# A helix and a strand against an IS630 family transposase

The starting design is an 87-residue minibinder that lays its first helix and first strand against an IS630 family transposase from Bacteroidota. All structures here are modeled, so every effect on binding is a prediction rather than a measurement.

Target sequence: MHPQHNTRPDYGWIYQGEDFEMPANPARQRVNINGALNAHQVTDVVVVEAERINAQSCIELWKKQHRKHPGKVIFNICDNAPYYHSKIIREWLVDHPWCQIIYLPPYAPNLNLIERLWKYLRKQVTSYCFYEHFEEFRRAILDFFKNIKAHKNALESLLTLNFHIVGS

Starting design: DEEILEELVDILEFILEQYRQGQKDKTAEMPIDVNLTAKKGKGVSVSATFRLTLKANDKNPRKKIKKKLKEQFEALEKLLEELEDDD

Computed backbone of the complex, before any changes:
């Protein structure tokens, strides 16, 4: 049996946790999101809301990726975070060969693609809207991801990996 | 498993090109750690981490990446076969 029979062509995913503080909120309430952006299809974004961004929230994100892309091997491109030394993640990865990890060096500036997504989200949700209650703010953030295909043209322009790299 | 290999080569070249654009010192080393896990059948899994170190001024990075990845895939397959034979 050839290995390619057991796998499908892979995705490059950029993983990053992010928090979103509610504007003009004295209590400084926040929404914490782990997110993964499919480098080949920029509207294919997977997110998990968590109380804290840690190894467990990362595993929940990877489980969600698997459910959305069954039968595929996923290469997650991550910061070189302590996940590499986490016993929880190492033991989990052994049992889930569909999840493969590439740990980035300290400087990888165009891998800020998910950071560009976060900036775009903030502009869409917070710059032009007032929220009286935290739950309205939280729902607006989550609804952005539910309706992410409505932003396809903007995201393709903002997040292209065919690389506006000039002078290669 | 040529499709997986070529995708990894593309990803690692992409990472190198991004690093080059942000790097003033063209001799700076870029260490990338890769964790690969392989499983065959229902029982045995093998997981390994290796480090690939590239420089911004490497002349033929795709060839270096592909050679190293082939070596690691072969090592994983051999180890997986050895573990399955013990069962």
């Amino acid at each position: 049996m050839h290995p390619q029979h057991n796998t499908r062509p892979d995705y490059g995913w950029i993983y990053q946790g992010e928090d979103f503080e509610m504007p003009a909120n004295p209590a400084r309430q926040r929404v914490n999101i782990n997110g993964a952006l499919n480098a080949h299809q920029v509207t294919d974004v997977v997110v998990v809301e968590a109380e804290r961004i840690n190894a467990q929230s990362c595993i929940e994100l990877w489980k969600k990726q698997h459910r959305k892309h069954p039968g595929k091997v996923i290469f997650n491109i991550c910061d070189n975070a302590p996940y590499y030394h986490s016993k929880i993640i190492r033991e989990w990865l052994v049992d889930h060969p569909w999840c493969q990890i590439i740990y980035l060096p300290p400087y990888a500036p165009n891998l800020n693609l998910i950071e560009r997504l976060w900036k775009y989200l903030r502009k869409q949700v917070t710059s032009y809207c007032f929220y009286e209650h935290f739950e309205e703010f939280r729902r607006a953030i989550l609804d952005f991801f539910k309706n992410i295909k409505a932003h396809k043209n903007a995201l393709e322009s903002l997040l292209t990996l065919n690389f506006h790299i000039v002078g290669s | 498993d040529e499709e997986i290999l070529e995708e990894l080569v593309d990803i690692l070249e992409f990472i190198l090109e991004q690093y080059r654009q942000g790097q003033k010192d063209k001799t700076a080393e870029m260490p990338i750690d890769v964790n690969l896990t392989a499983k065959k059948g229902k029982g045995v899994s093998v997981s390994a981490t290796f480090r690939l170190t590239l420089k911004a001024n490497d002349k033929n990075p795709r060839k270096k990446i592909k050679k190293k990845l082939k070596e690691q895939f072969e090592a994983l397959e051999k180890l997986l076969e050895e573990l399955e034979d013990d069962d």

Along the binder's helix, Ile4, Leu8, Ile11, Leu12 and Ile15 cover a hydrophobic surface that includes the target's Phe75, Ile77, Ile102 and Leu104. In the binder's strand, Asp33 and Asn35 form backbone hydrogen bonds with the target's Tyr103 and Ile101. This design is the first running best, and every edit is made in the binder.

## 1. Gln18 and Asn35

Aspartate replaces Gln18, which rests against the target's Asn110 and Phe163, and glutamine replaces Asn35, the backbone partner of the target's Ile101. The candidate ranks far worse.

Asp18 hydrogen-bonds to Asn110 but loses Phe163, while Gln35 keeps the backbone pairing. A short, charged side chain may suit the aromatic neighbor poorly, though either edit could be responsible.

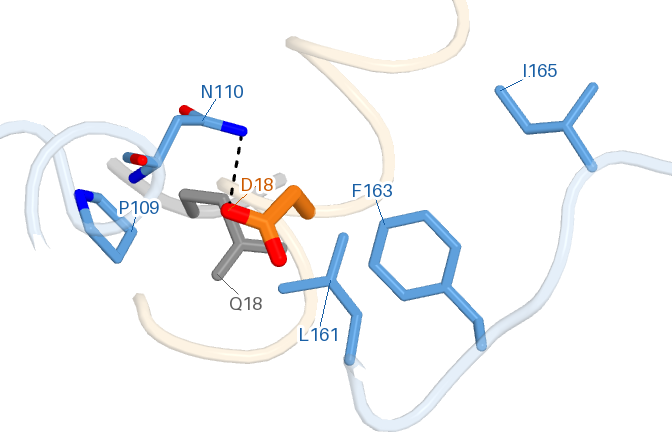
Aspartate in place of Gln18 near the target's Asn110 and Phe163, with the old side chain gray, the new one orange and target residues blue. These views use one predicted model apiece and draw its polar contacts as dashes; the discussion ignores those that don't recur across predictions.

## 2. Glu7 and Ala38

This candidate has lysine in place of Glu7, which grazes the target's Tyr11, and aspartate in place of Ala38, which has no stable contact. Predicted binding is much weaker.

The model cannot place the binder reliably, so no contacts are available to explain the loss.

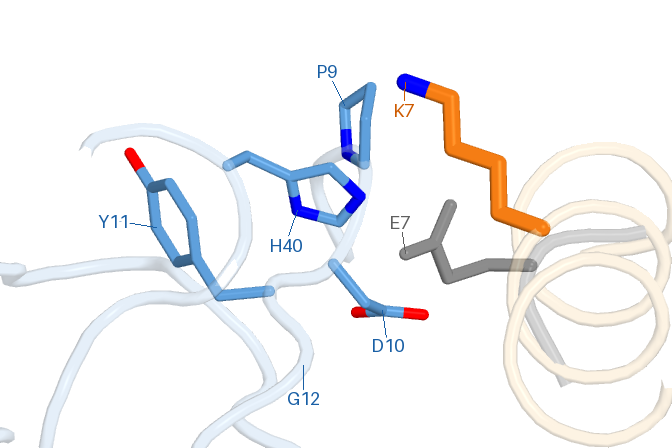
Lysine in place of Glu7, overlaid on the earlier pose near the target's Pro9 and Tyr11.

## 3. Phe14 and Ala38

Tryptophan replaces Phe14, which lies against the target's Phe163, and leucine replaces the noncontacting Ala38. The pair is predicted to stabilize the complex, and both edits enter the running best.

Trp14 meets the target's Ala39 and Asn110, and the binder's Glu7 and Ile32 now reach the target's Phe75 and Leu104. The larger ring plausibly fills more space. Leu38 stays off the target but could help indirectly, since leucine favors a strand more than alanine does.

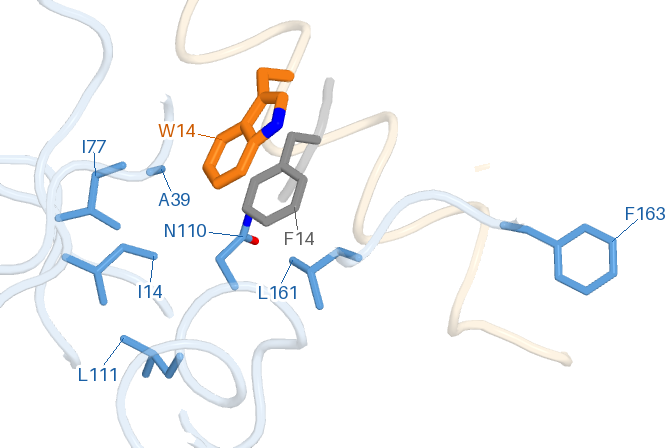
Tryptophan in place of Phe14 among the target's Ala39, Asn110 and Phe163.

## 4. Glu7 and Asn35

Glu7, now against the target's Phe75, becomes tryptophan, and Asn35, paired with the target's Ile101, becomes isoleucine. Predicted affinity decreases sharply.

Trp7 touches the target's Val73 and Phe75. Ile35 touches the target's Tyr103 but loses the backbone bond, and the binder's Thr37 loses a hydrogen bond to the target's Leu93. Loosened strand pairing may outweigh the added hydrophobic contact.

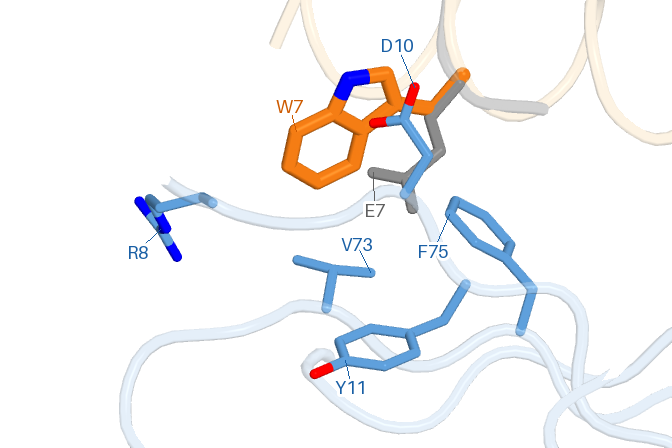
Tryptophan in place of Glu7 beside the target's Val73 and Phe75.

## 5. Ile15 and Tyr19

Threonine replaces Ile15, which contacts the target's Ile77, Leu104 and Asn110, and phenylalanine replaces Tyr19, which brushes the target's Pro109. The ranking is essentially unchanged, and the running best stands.

The smaller Thr15 gives up Ile77, while Phe19 finds the target's Tyr107. The loss and gain may offset each other.

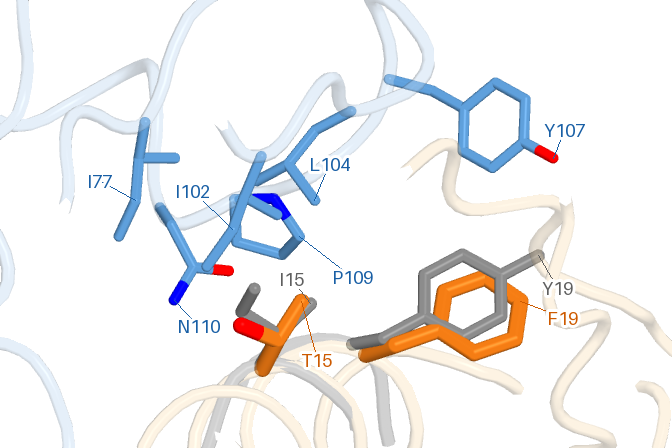
Threonine in place of Ile15 and phenylalanine in place of Tyr19, near the target's Ile77, Leu104 and Tyr107.

## 6. Ile15 and Gln18

Here leucine stands in place of Ile15, on the same hydrophobic patch, and aspartate in place of Gln18, which touches the target's Asn110. Predicted binding is weaker.

Leu15 retains isoleucine's partners, and Asp18 hydrogen-bonds to Asn110. Suspicion falls on aspartate, whose bond may not repay the cost of stripping water from its charge.

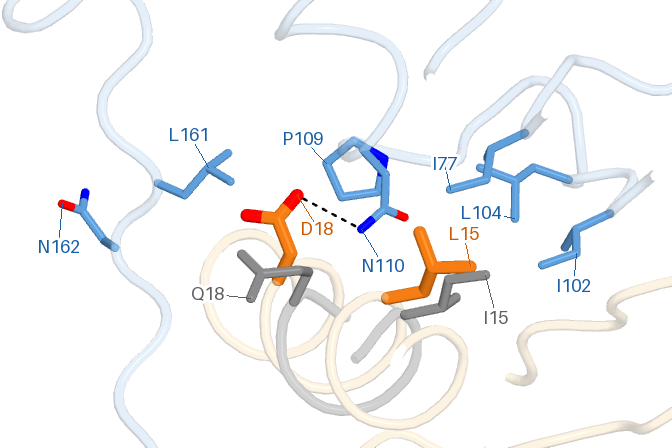
Leucine in place of Ile15 and aspartate in place of Gln18, beside the target's Ile77, Leu104 and Asn110.

## 7. Glu7 and Pro31

Glutamine replaces Glu7, beside the target's Phe75, and leucine replaces Pro31, which sits on the target's Pro105. These edits are predicted to destabilize the complex greatly.

Gln7 keeps Phe75 and adds the target's Pro9. Leu31 only skims Pro105, and the binder's Ile32 leaves the target's Leu104. Proline's rigid ring may help position this end of the strand.

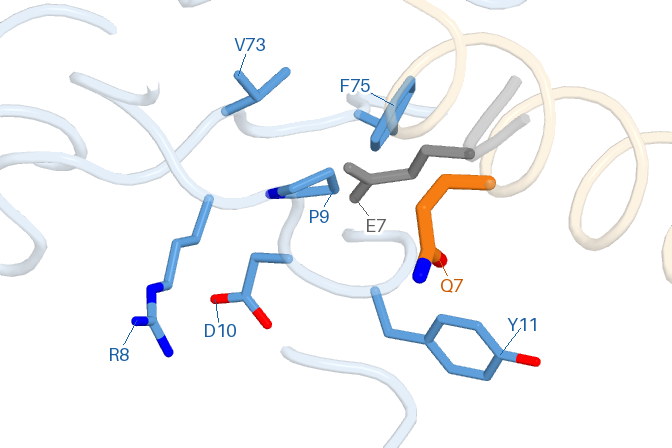
Glutamine in place of Glu7 near the target's Pro9 and Phe75.

## 8. Glu7 and Asp33

Glu7, against the target's Phe75, again becomes glutamine, now with glutamate in place of Asp33, which pairs with and leans on the target's Tyr103. Predicted affinity increases, and both edits are carried forward.

The pose shifts. Gln7 hydrogen-bonds to the target's Trp13, and the binder's Asp10 and Ile11 settle against that ring. Glu33 keeps Tyr103 and adds a hydrogen bond to the target's Asn80. These gains probably outweigh lost contacts with the target's Val73, Ala39 and Ile77, though neither edit is isolated. The result also makes Leu31 the likelier liability in candidate 7.

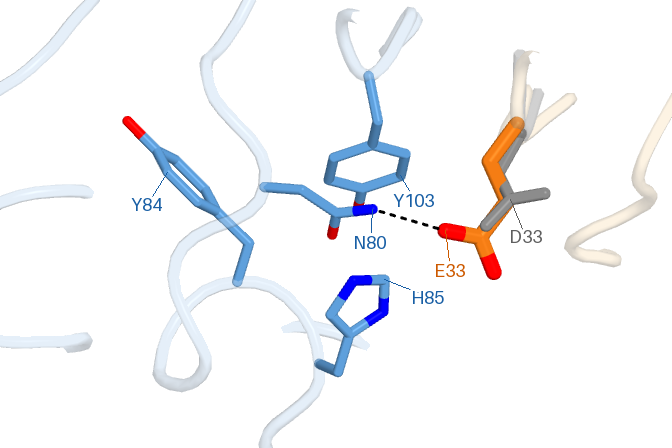
Glutamate in place of Asp33 beside the target's Asn80 and Tyr103.

## 9. Gln18 and Asn35

Aspartate and glutamine return in place of Gln18 and Asn35. Gln18 now hydrogen-bonds to the target's Asn110 and Asn162 and touches its Leu111, while Asn35 both pairs with and rests on the target's Ile101. This candidate ranks worse.

Asp18 keeps only Asn110. Gln35 stays paired but packs against the target's Leu93, and the shifted helix loses contacts with the target's Trp13. Aspartate appears too short to span glutamine's partners.

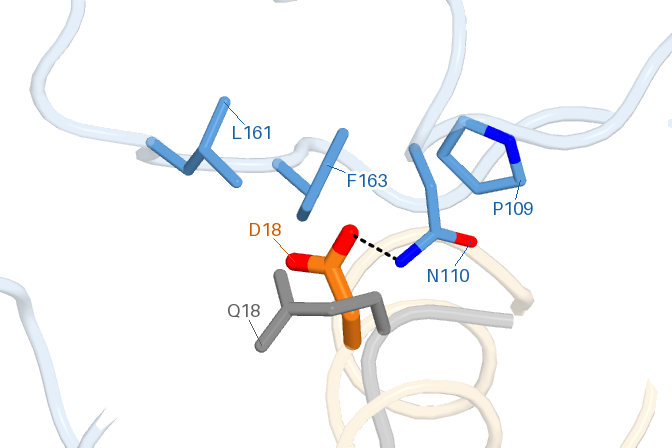
Aspartate in place of Gln18 near the target's Asn110 and Phe163, with the old binder overlaid on the new pose.

## 10. Ile15 and Ala28

Leucine replaces Ile15, which now touches the target's Leu104, and glutamine replaces Ala28, a loop residue without stable contacts. Predicted binding holds about level, and neither edit is kept.

Leu15 lightly brushes the hydrophobic patch, and Gln28 stays clear. Position 15 seems tolerant, which supports the suspicion of Asp18 in candidate 6.

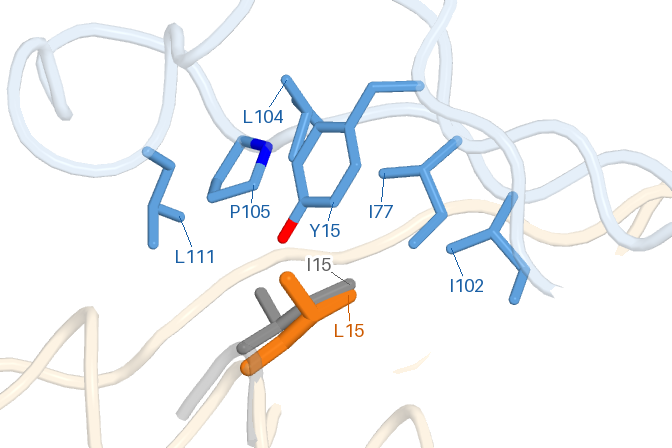
Leucine in place of Ile15 among the target's Ile77, Ile102 and Leu104.

## 11. Asn35 and Ser47

Asn35, against the target's Ile101, becomes glutamine, and Ser47, on the second strand against the target's Val94, becomes methionine. Predicted affinity falls steeply.

Gln35 keeps the backbone bond but loses the packing. Met47 extends to the target's Arg90 and Leu93, while the helix loses contacts with the target's Trp13 and Leu104. The longer side chains may lever the binder out of position.

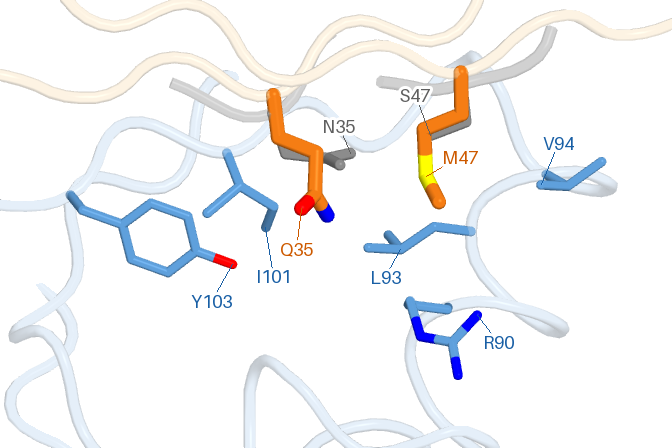
Glutamine in place of Asn35 and methionine in place of Ser47, near the target's Leu93, Val94 and Ile101.

## 12. Gln18 and Gln21

Leucine replaces Gln18, which bridges the target's Asn110, Leu111 and Asn162, and arginine replaces Gln21, which grazes the target's Asn110 and His164. The change is predicted to destabilize the complex.

Arg21 reaches the target's Ile165. Leu18 retains Asn110 and Leu111, but its hydrocarbon side chain cannot bond to Asn162. That loss, along with lost contacts at the target's Trp13, may account for the decline.

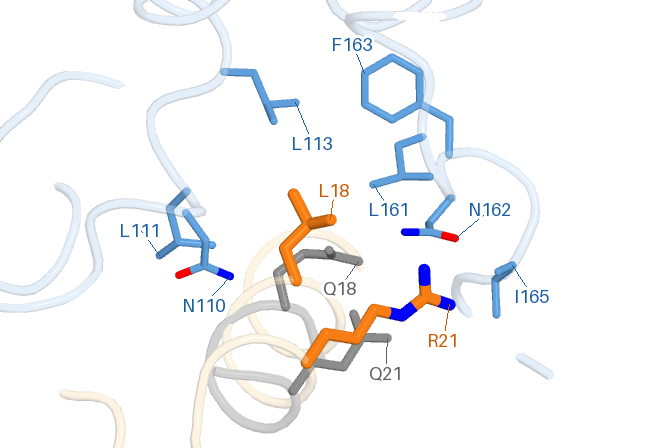
Leucine in place of Gln18 and arginine in place of Gln21, near the target's Leu111, Asn162 and Ile165.

## 13. Gln7 and Lys40

Phenylalanine replaces Gln7, which touches the target's Tyr11 and Phe75 and bonds to its Trp13, and arginine replaces the noncontacting Lys40. The candidate ranks far worse.

Phe7 keeps Tyr11 and Phe75 but cannot form the hydrogen bond. The pose shifts, and the binder's Glu3, Ile4 and Asp10 lose contacts. Arg40 stays off the target, making Phe7 the likelier cause.

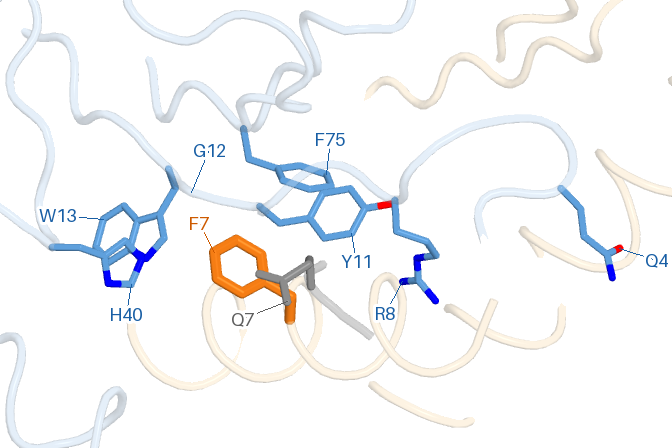
Phenylalanine in place of Gln7 among the target's Tyr11, Trp13 and Phe75.

## 14. Glu17 and Ile32

Glu17, barely reaching the target's His164, becomes aspartate, and Ile32, against the target's Ile102, becomes leucine. Predicted binding weakens.

Asp17 has no stable contact, Leu32 leaves Ile102, and the hydrogen bonds to the target's Asn80 and Trp13 disappear. Isoleucine's branch near the backbone may hold the strand in shape better.

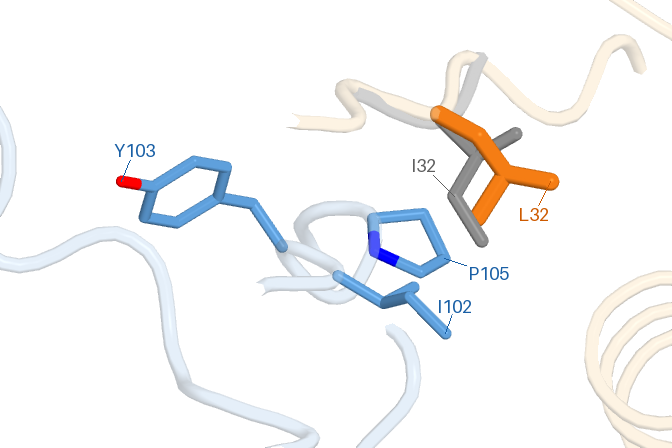
Leucine in place of Ile32 near the target's Ile102, Tyr103 and Pro105.

## 15. Trp14 and Glu33

Aspartate replaces both Trp14, now against the target's Phe163, and Glu33, which bonds to the target's Asn80 and Tyr103. Predicted affinity decreases.

Asp14 only brushes the target's His40, and the shifted helix loses contacts with the target's Tyr11 and Trp13. Asp33 keeps glutamate's contacts, so the Asn80 bond does not require the longer side chain. The missing aromatic ring is the more plausible cause.

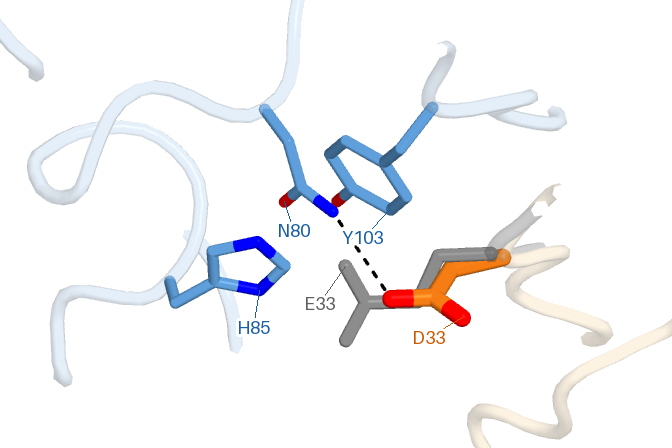
Aspartate in place of Glu33 beside the target's Asn80 and Tyr103.

## The resulting design

Candidate 8 is the overall best, carrying Gln7, Trp14, Glu33 and Leu38. It ranks far better than the start, and its interface is predicted with confidence.

Final design: DEEILEQLVDILEWILEQYRQGQKDKTAEMPIEVNLTLKKGKGVSVSATFRLTLKANDKNPRKKIKKKLKEQFEALEKLLEELEDDD

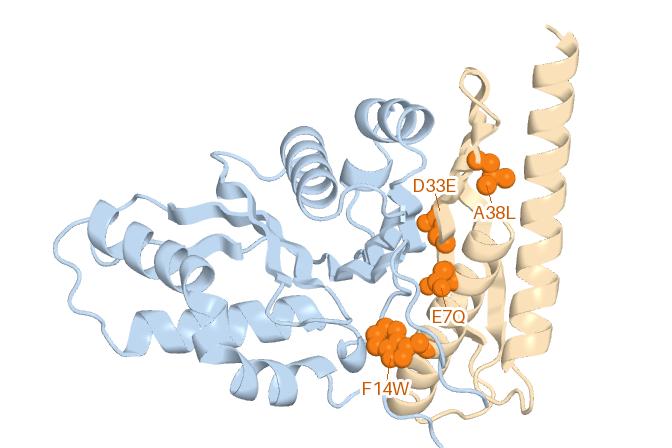
The final complex, with the target pale blue, the binder pale orange and side chains that differ from the start as orange spheres.

## What this target wants

The predictions favor a helix whose Ile4, Leu8, Ile11 and Ile15 cover the target's Phe75, Ile77, Ile102 and Leu104, with some latitude at position 15. Around this core they favor a large aromatic at binder position 14, against the target's Phe163, and glutamines at 7 and 18, hydrogen-bonding to the target's Trp13 and Asn162.

Along the binder's strand, they favor Pro31, Ile32, an acidic residue at 33 near the target's Asn80, and Asn35, with backbone pairing to the target's Ile101 and Tyr103 intact.

Because edits came in pairs, individual blame remains an inference. The modeled results nevertheless argue against lysine or aromatics at binder position 7, aspartate at 14 or 18, leucine at 18, 31 or 32, and larger side chains at 35 or 47.